The target is a cupin domain-containing protein from Sphingomonadaceae.

Target sequence: MSDIVKAKQEGRGFYSNVRDPHLKWSKRGLNARTCTISLGPDGDQDAPVAAIIWLNSGPGDPLRGRHSHSCDAINLVVEGGMYMDGIWLRPGQAKIVPADTNYGDATVTGEGCIFLEIFGDHHGARPVYDEPEEMAYWNEVHGNVLDR

Starting binder sequence: MKRRELRIKINELLQKVWAGELTEEEFEEVLDELIELEVELLKKGGNYTEESVENFRDFARAEYEKYKR

Co-folded model of the target and the binder:
């Protein structure tokens, strides 16, 4: 598959899937990775953004703590599953999270979870974690990912 | 217990469940502990009812039974 940036620059669509080996992943902790897809002009912080998030079922600190976003978001499960805030989500099921709503402490199934997350804008896609250690880690690992 | 400590302990127990190597007695003991820690974590989130906790217990047990030896 061609680079997503190249397709956008050429004014054409492209087609992919969550397991496309050409997707560019940022590590999001020991057991997570994120592929961020800007949906508007490069650098537009008011434009929406999508992320494909892959949560693995591995050992260590999962770093899936409670947080909020300053915009609305939707989380659609594509593969595997997760439990969050009293709800089990399976493929095809989604959770809609209004702006400034605290959520998290996610548990995944043994196969992990791959889900699509769409945020209302790039500013809001930056999480505010309750725990300072998780906020610091997110900033260290992912702080530049949304500046594109 | 703090939320982060709960998440770490929960993940440790999940690794045992997912490995699929527990005896029947060990599996039941691990599941009982795992689910109660998950309930504790759920309650610390503040968005629960007695009904939602019981529904969680039922759904969690059904999900984890998939890994029973």
């Amino acid at each position: 598959m061609s680079d997503i940036v190249k397709a956008k620059q050429e004014g054409r669509g492209f087609y992919s899937n969550v397991r496309d080996p050409h997707l560019k992943w940022s590590k999001r902790g020991l057991n997570a990775r994120t592929c961020t897809i800007s949906l508007g002009p490069d650098g537009d912080q008011d434009a929406p953004v999508a992320a494909i998030i892959w949560l693995n079922s591995g050992p260590g600190d999962p770093l899936r703590g409670r947080h909020s976003h300053s915009c609305d978001a939707i989380n659609l499960v594509v593969e595997g599953g997760m439990y969050m805030d009293g709800i089990w989500l399976r493929p095809g099921q989604a959770k809609i999270v209004p702006a400034d709503t605290n959520y998290g402490d996610a548990t995944v199934t043994g196969e992990g979870c791959i889900f699509l997350e769409i945020f209302g804008d790039h500013h809001g896609a930056r999480p505010v974690y309750d725990e300072p250690e998780e906020m610091a880690y997110w900033n260290e690992v992912h702080g530049n990912v949304l500046d594109r | 217990m703090k939320r982060r400590e709960l998440r770490i302990k929960i993940n440790e127990l999940l690794q045992k469940v997912w490995a699929g190597e527990l005896t029947e007695e060990e599996f039941e003991e691990v599941l009982d502990e795992l689910i109660e820690l998950e309930v504790e974590l759920l309650k610390k989130g503040g968005n629960y009812t007695e009904e939602s906790v019981e529904n969680f217990r039922d759904f969690a047990r059904a999900e984890y039974e998939k890994y029973k030896r």

All structures and binding outcomes here are computed, not measured.

## Mutant 1: R3->E/R4->L

Should R3->E/R4->L be adopted, the target is predicted to be held more weakly than by the starting binder, which remains the parent sequence. In helix 1, binder R3 lies against target R66 despite their like charges, and R4 forms a salt bridge with target D61. The mutant has no reliable docked position. Removing positive charge near an acidic surface may be responsible.

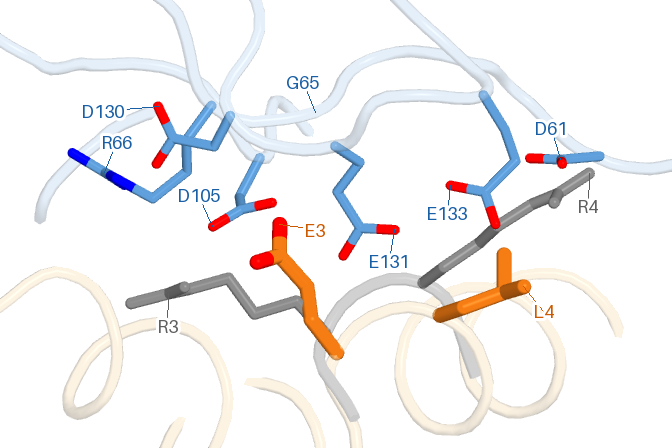
R3->E/R4->L overlaid on the parent pose near target D61, R66 and D105, with old side chains gray, new ones orange and target residues blue. Each close-up shows one of several predicted models, with close polar atoms joined by dashes; the text goes by what most predictions agree on, which may be fewer bonds.

## Mutant 2: E63->V/Y64->V

With E63->V/Y64->V introduced, predicted affinity falls. In helix 3, binder E63 rests on target W88 and pairs with R90, while binder Y64 only grazes W88. The mutant cannot be placed with confidence. Valine cannot form the salt bridge and favors helices poorly, so either mutation could hurt.

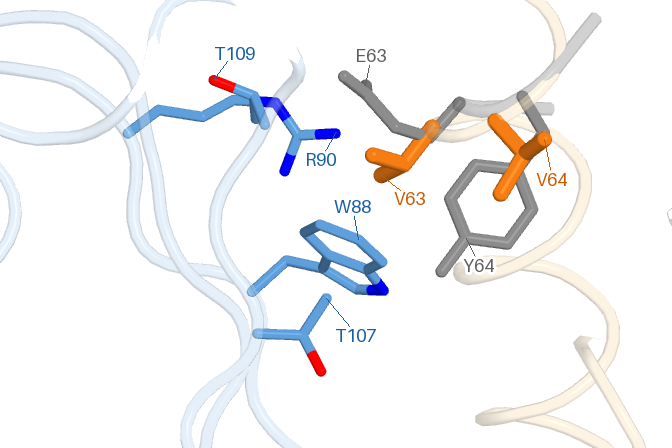
E63->V/Y64->V overlaid on the parent pose near target W88 and R90.

## Mutant 3: Y64->L

Once Y64->L is made, the binder is expected to grip more loosely than the parent sequence. Its placement becomes uncertain, which the faint contact of Y64 with target W88 does not explain. The ring may instead support the binder's own fold.

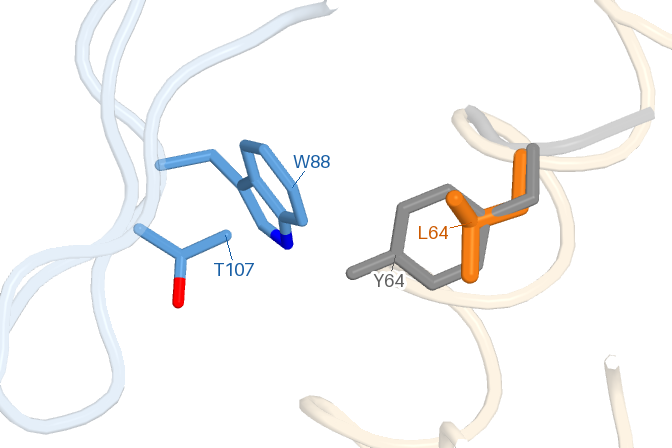
Y64->L overlaid on the parent pose near target W88 and T107.

## Mutant 4: R4->K/R7->E

Here R4->K/R7->E is examined, and predicted binding is diminished. Binder R7 lies along target R64 and G65 and forms salt bridges with D105 and E134. No dependable pose emerges for the mutant. Lysine preserves the charge at 4, so repulsion between E7 and those acids is the likelier cause.

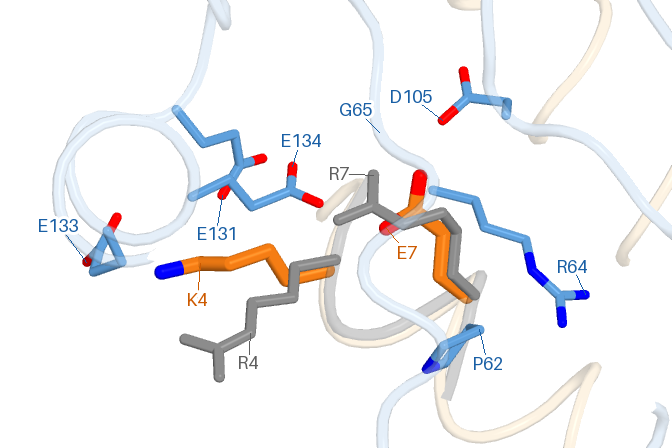
R4->K/R7->E overlaid on the parent pose near target R64, D105 and E134.

## Mutant 5: L41->I/L42->R

Should L41->I/L42->R be adopted, the target is predicted to be held far more tightly. In helix 2, I41 keeps the leucine's contact with target D105. R42 trades packing against target D85 and G86 for a salt bridge to D85 and a hydrogen bond to the D105 backbone, though it approaches the positive R66. Binder K2 also gains target E133 as a partner, and R3 gains D105 and D130. Either mutation could drive the gain, and both enter the parent sequence.

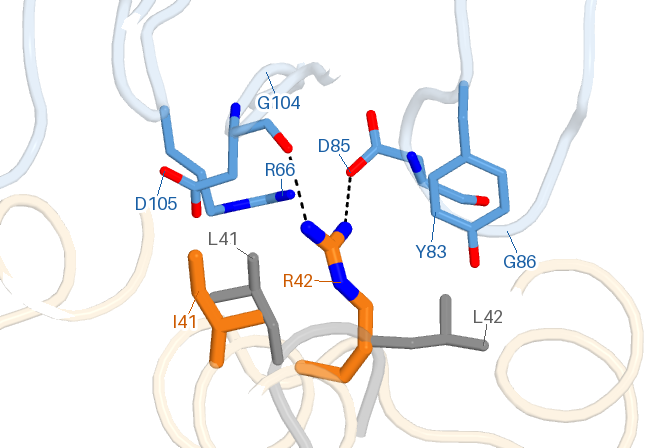
L41->I/L42->R near target R66, D85 and D105.

## Mutant 6: I8->V/F59->Q

With I8->V/F59->Q introduced, modelled affinity drops sharply. Binder F59 in helix 3 covers target Y83, W88, T107 and T109. Of these, glutamine keeps only W88, adding a hydrogen bond to the G86 backbone. V8 loses the isoleucine's contact with target P62, and the binder shifts. A polar amide probably fills this partly aromatic patch poorly.

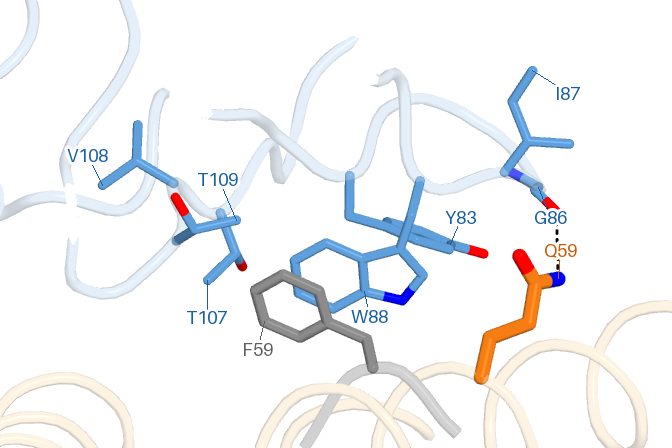
F59->Q near target Y83, G86, W88 and T109.

## Mutant 7: R7->G/W18->F

Once R7->G/W18->F is made, the binder is expected to grip much more loosely. Glycine gives up the arginine's salt bridges to target D105 and E134 and its hydrogen bond to the L63 backbone. Further along helix 1, F18 retains target T109 and G110 but loses S57. The pose moves, plausibly because both ends of the helix lose support.

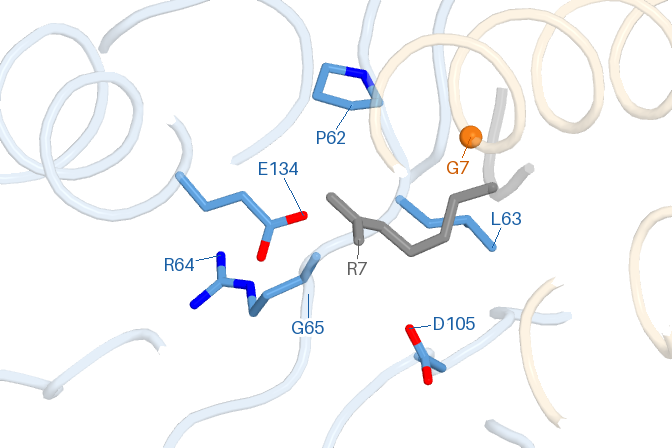
R7->G near target L63, R64, D105 and E134.

## Mutant 8: F59->Y/E63->S

Here F59->Y/E63->S is examined, and predicted binding is greatly diminished. Y59 still meets target Y83, W88 and T109, but no longer T107. In the parent sequence, E63 now rests on target T109 and hydrogen bonds to the G110 backbone; serine makes no lasting contact. The added hydroxyl at 59, the shorter reach at 63, or both may be costly.

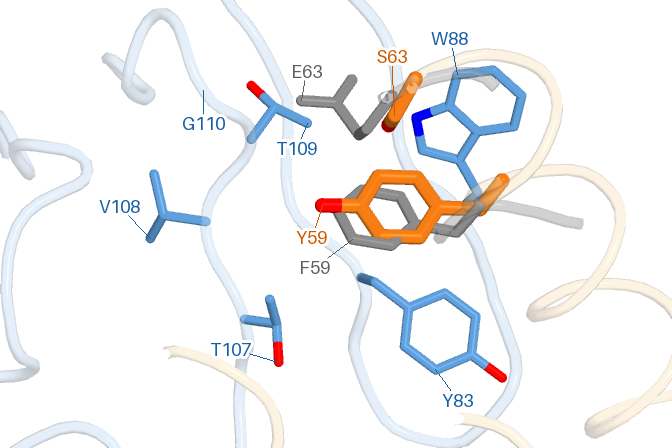
F59->Y/E63->S near target Y83, T107, T109 and G110.

## Mutant 9: S52->Y

Should S52->Y be adopted, the target is predicted to be held about equally tightly, so S52 stays. This helix 3 residue hydrogen bonds to target Y83 through its backbone, which tyrosine also does. Extending the packing from target G86 to D85 apparently adds little.

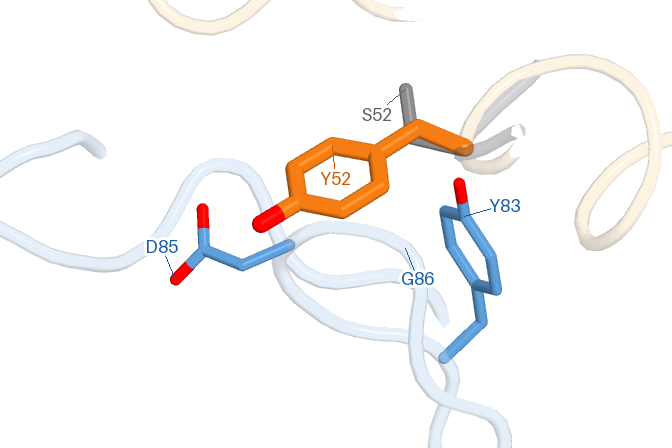
S52->Y near target Y83, D85 and G86.

## Mutant 10: R4->K

With R4->K introduced, computed affinity holds steady, and the parent sequence is kept. Lysine touches target D61 but loses the arginine's salt bridge there and its contact with P62. That bridge appears dispensable, which supports blaming R7->E in mutant 4.

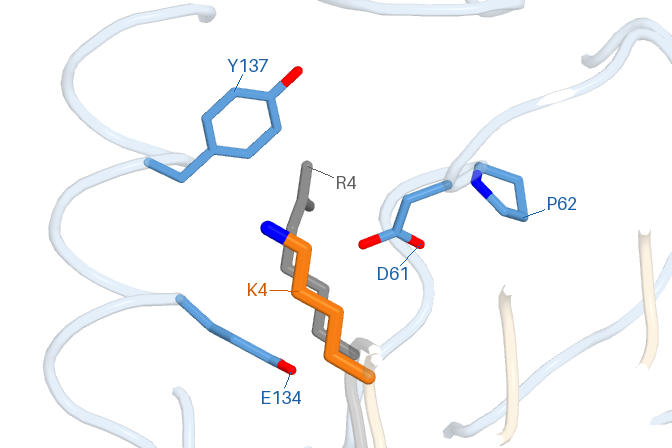
R4->K near target D61 and P62.

## Mutant 11: R42->L

Once R42->L is made, the binder is expected to grip more tightly, and this reversion becomes the parent sequence. Leucine surrenders the bonds to target D85 and D105 but settles against Y83 and removes a positive charge near R66. Binder N47 now meets target D85, and D58 meets W88. Nonpolar packing seems to suit this spot better. Only L41->I now separates the parent sequence from the start, so it accounts for the large net gain, although its unchanged D105 contact does not explain why.

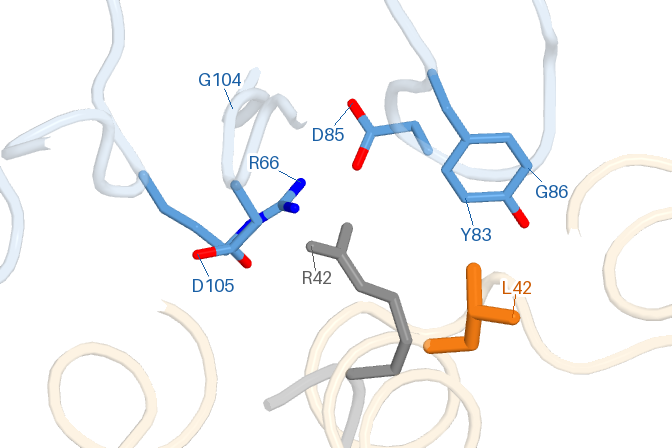
R42->L near target R66, Y83, D85 and D105.

## Mutant 12: R7->L/F56->V

Here R7->L/F56->V is examined, and predicted binding is severely diminished. The mutant finds no convincing pose. Leucine cannot replace the polar bonds of R7 with target D105 and E134, and valine offers less surface than the F56 ring that meets target Y83. Either loss could matter.

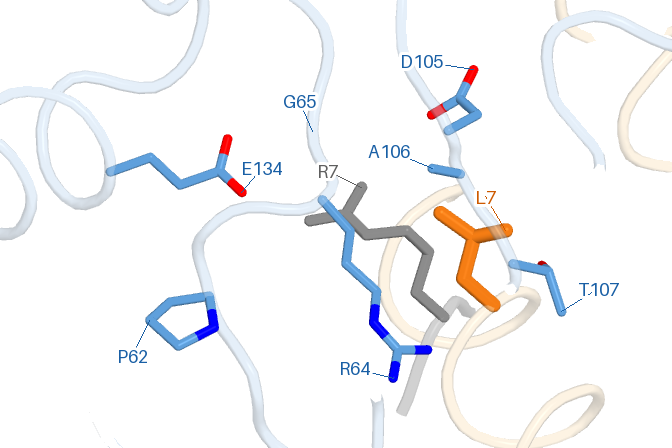
R7->L near target R64, D105 and E134.

## Mutant 13: R7->Y/Q15->I

Should R7->Y/Q15->I be adopted, the target is predicted to be held far more weakly. The binder's position is again uncertain. A rigid ring may fit badly where R7 reaches past target R64. Isoleucine also cannot reproduce the hydrogen bond from binder Q15, beside target P59, to the S57 backbone.

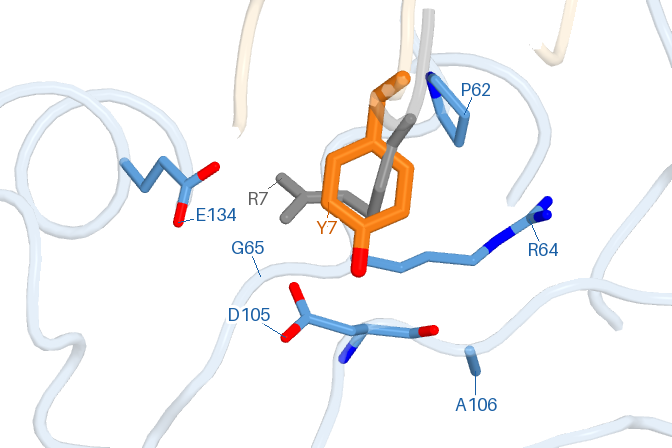
R7->Y overlaid on the parent pose near target R64, D105 and E134.

## Mutant 14: R3->Q

With R3->Q introduced, predicted affinity is about level, so R3 stays. Glutamine replaces the salt bridge to target D105 with a hydrogen bond and no longer touches R66. Reduced attraction and reduced repulsion may cancel.

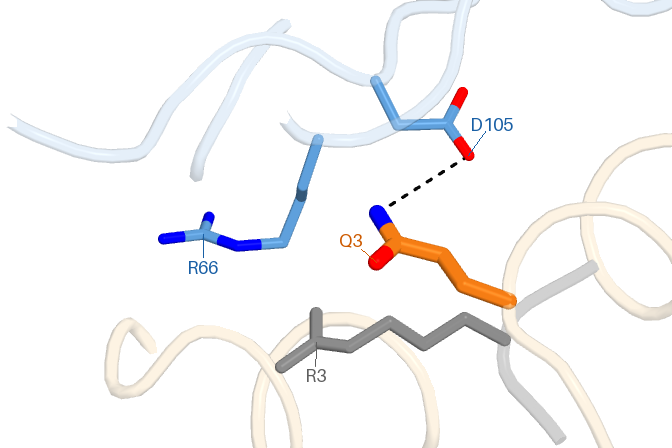
R3->Q near target R66 and D105.

## Mutant 15: I8->T/N55->F

Once I8->T/N55->F is made, the binder is expected to grip about as tightly as the parent sequence, which is retained. T8 loses the contact with target D61. In helix 3, F55 gives up a hydrogen bond to the target G86 backbone and only skims Y83 and G86 through W88. Both positions look peripheral, pointing toward F59->Q as the problem in mutant 6.

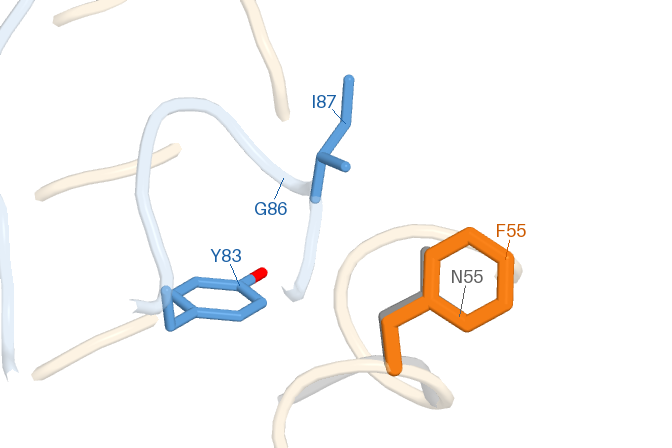
N55->F near target Y83, G86 and I87.

## Mutant 16: R7->Q/N11->H

Here R7->Q/N11->H is examined. Predicted binding is essentially unaffected, and neither mutation is kept. Q7 lacks the arginine's salt bridges but hydrogen bonds to the target R64 backbone. H11 keeps the asparagine's bond to the target G58 backbone, loses that to G60, and leans on S57 and P62. A flexible polar side chain can thus serve at 7 without a charge, though H11 may be compensating.

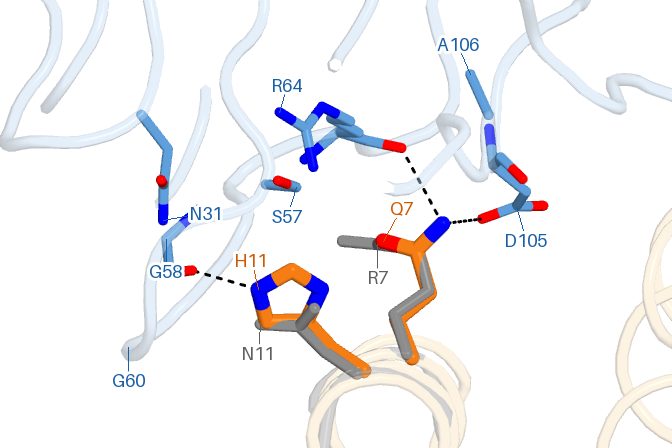
R7->Q/N11->H near target S57, G58, G60 and R64.

## Mutant 17: E38->Y/G45->E

Should E38->Y/G45->E be adopted, the target is predicted to be held much as before, leaving the parent sequence unchanged. In helix 2, Y38 keeps the packing against target Y83 and adds a hydrogen bond. E45 forms no steady link with target R66, which glycine just brushes. Binder I41 and L42 lose their contacts with target D105 and Y83, perhaps offsetting any gain.

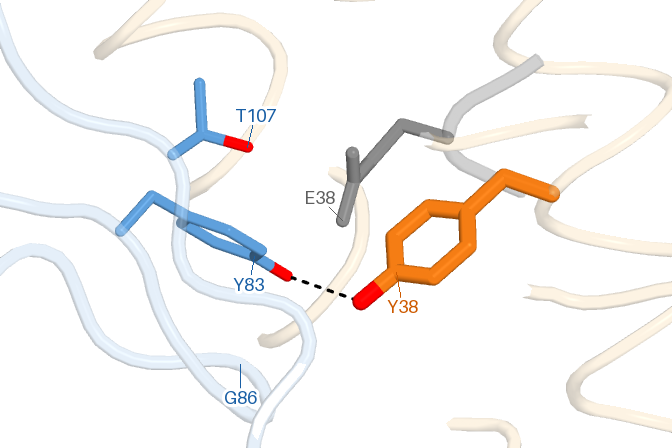
E38->Y near target Y83, G86 and T107.

## Mutant 18: L42->V/F59->H

With L42->V/F59->H introduced, modelled affinity falls steeply. V42 no longer reaches target Y83. H59 keeps target W88 and T109 but loses Y83, T107 and V108, while binder D58 and A62 leave W88. Smaller side chains probably leave this patch underpacked, though the mutations cannot be judged separately.

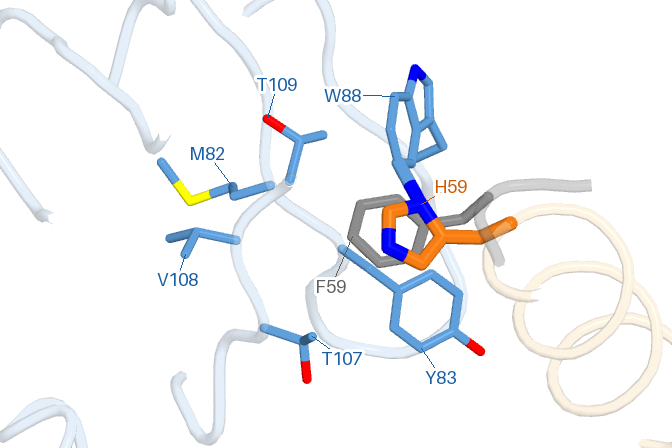
F59->H near target Y83, W88, T107 and T109.

## Mutant 19: R4->H

Once R4->H is made, the binder is expected to grip about as tightly as before, so R4 stays. Histidine leaves target D61, hydrogen bonds to E131 and rests against E133 and E134. This acidic edge seems to offer interchangeable partners.

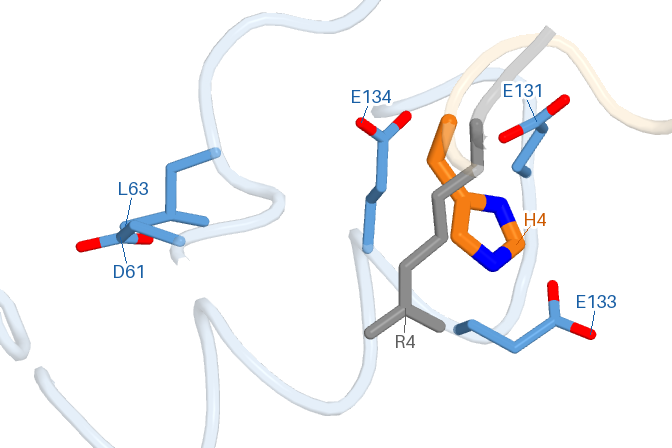
R4->H near target D61, E131, E133 and E134.

## What the predictions favor

The best design carries only L41->I and is predicted to bind far better than the start, with a confidently modelled interface.

Final sequence: MKRRELRIKINELLQKVWAGELTEEEFEEVLDELIELEVEILKKGGNYTEESVENFRDFARAEYEKYKR

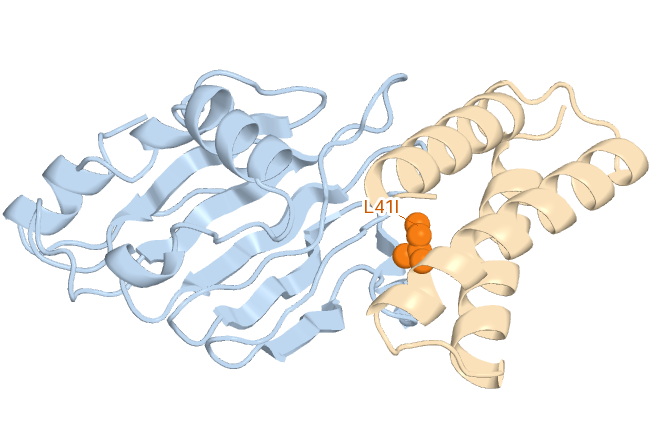
The final complex, with the target pale blue, the binder pale orange and the L41->I side chain as orange spheres.

The predictions favor nonpolar cover over target Y83, W88 and T107 through T109, supplied by binder F59 with L42 and F56. Every more polar replacement of F59 fares much worse, though each comes with a second mutation. Isoleucine is preferred to leucine at binder 41, beside target D105, and leucine to arginine at 42.

Near target R64, D105 and E134, binder position 7 appears to need a long, flexible hydrogen bond donor: arginine, or glutamine alongside H11. Mutants with glutamate, glycine, leucine or tyrosine there all lose ground. Binder N11, Q15 and W18 hold the target's S57 to G60 loop, while E63 and Y67 meet the region around G110.

Binder positions 3 and 4 accept some polar substitutes, and enlarging 38, 52 or 55 brings no clear predicted benefit. The main things to avoid are acidic residues facing target D105, thinner packing around Y83, and replacing binder Y64 with an aliphatic side chain, despite how little it touches the target.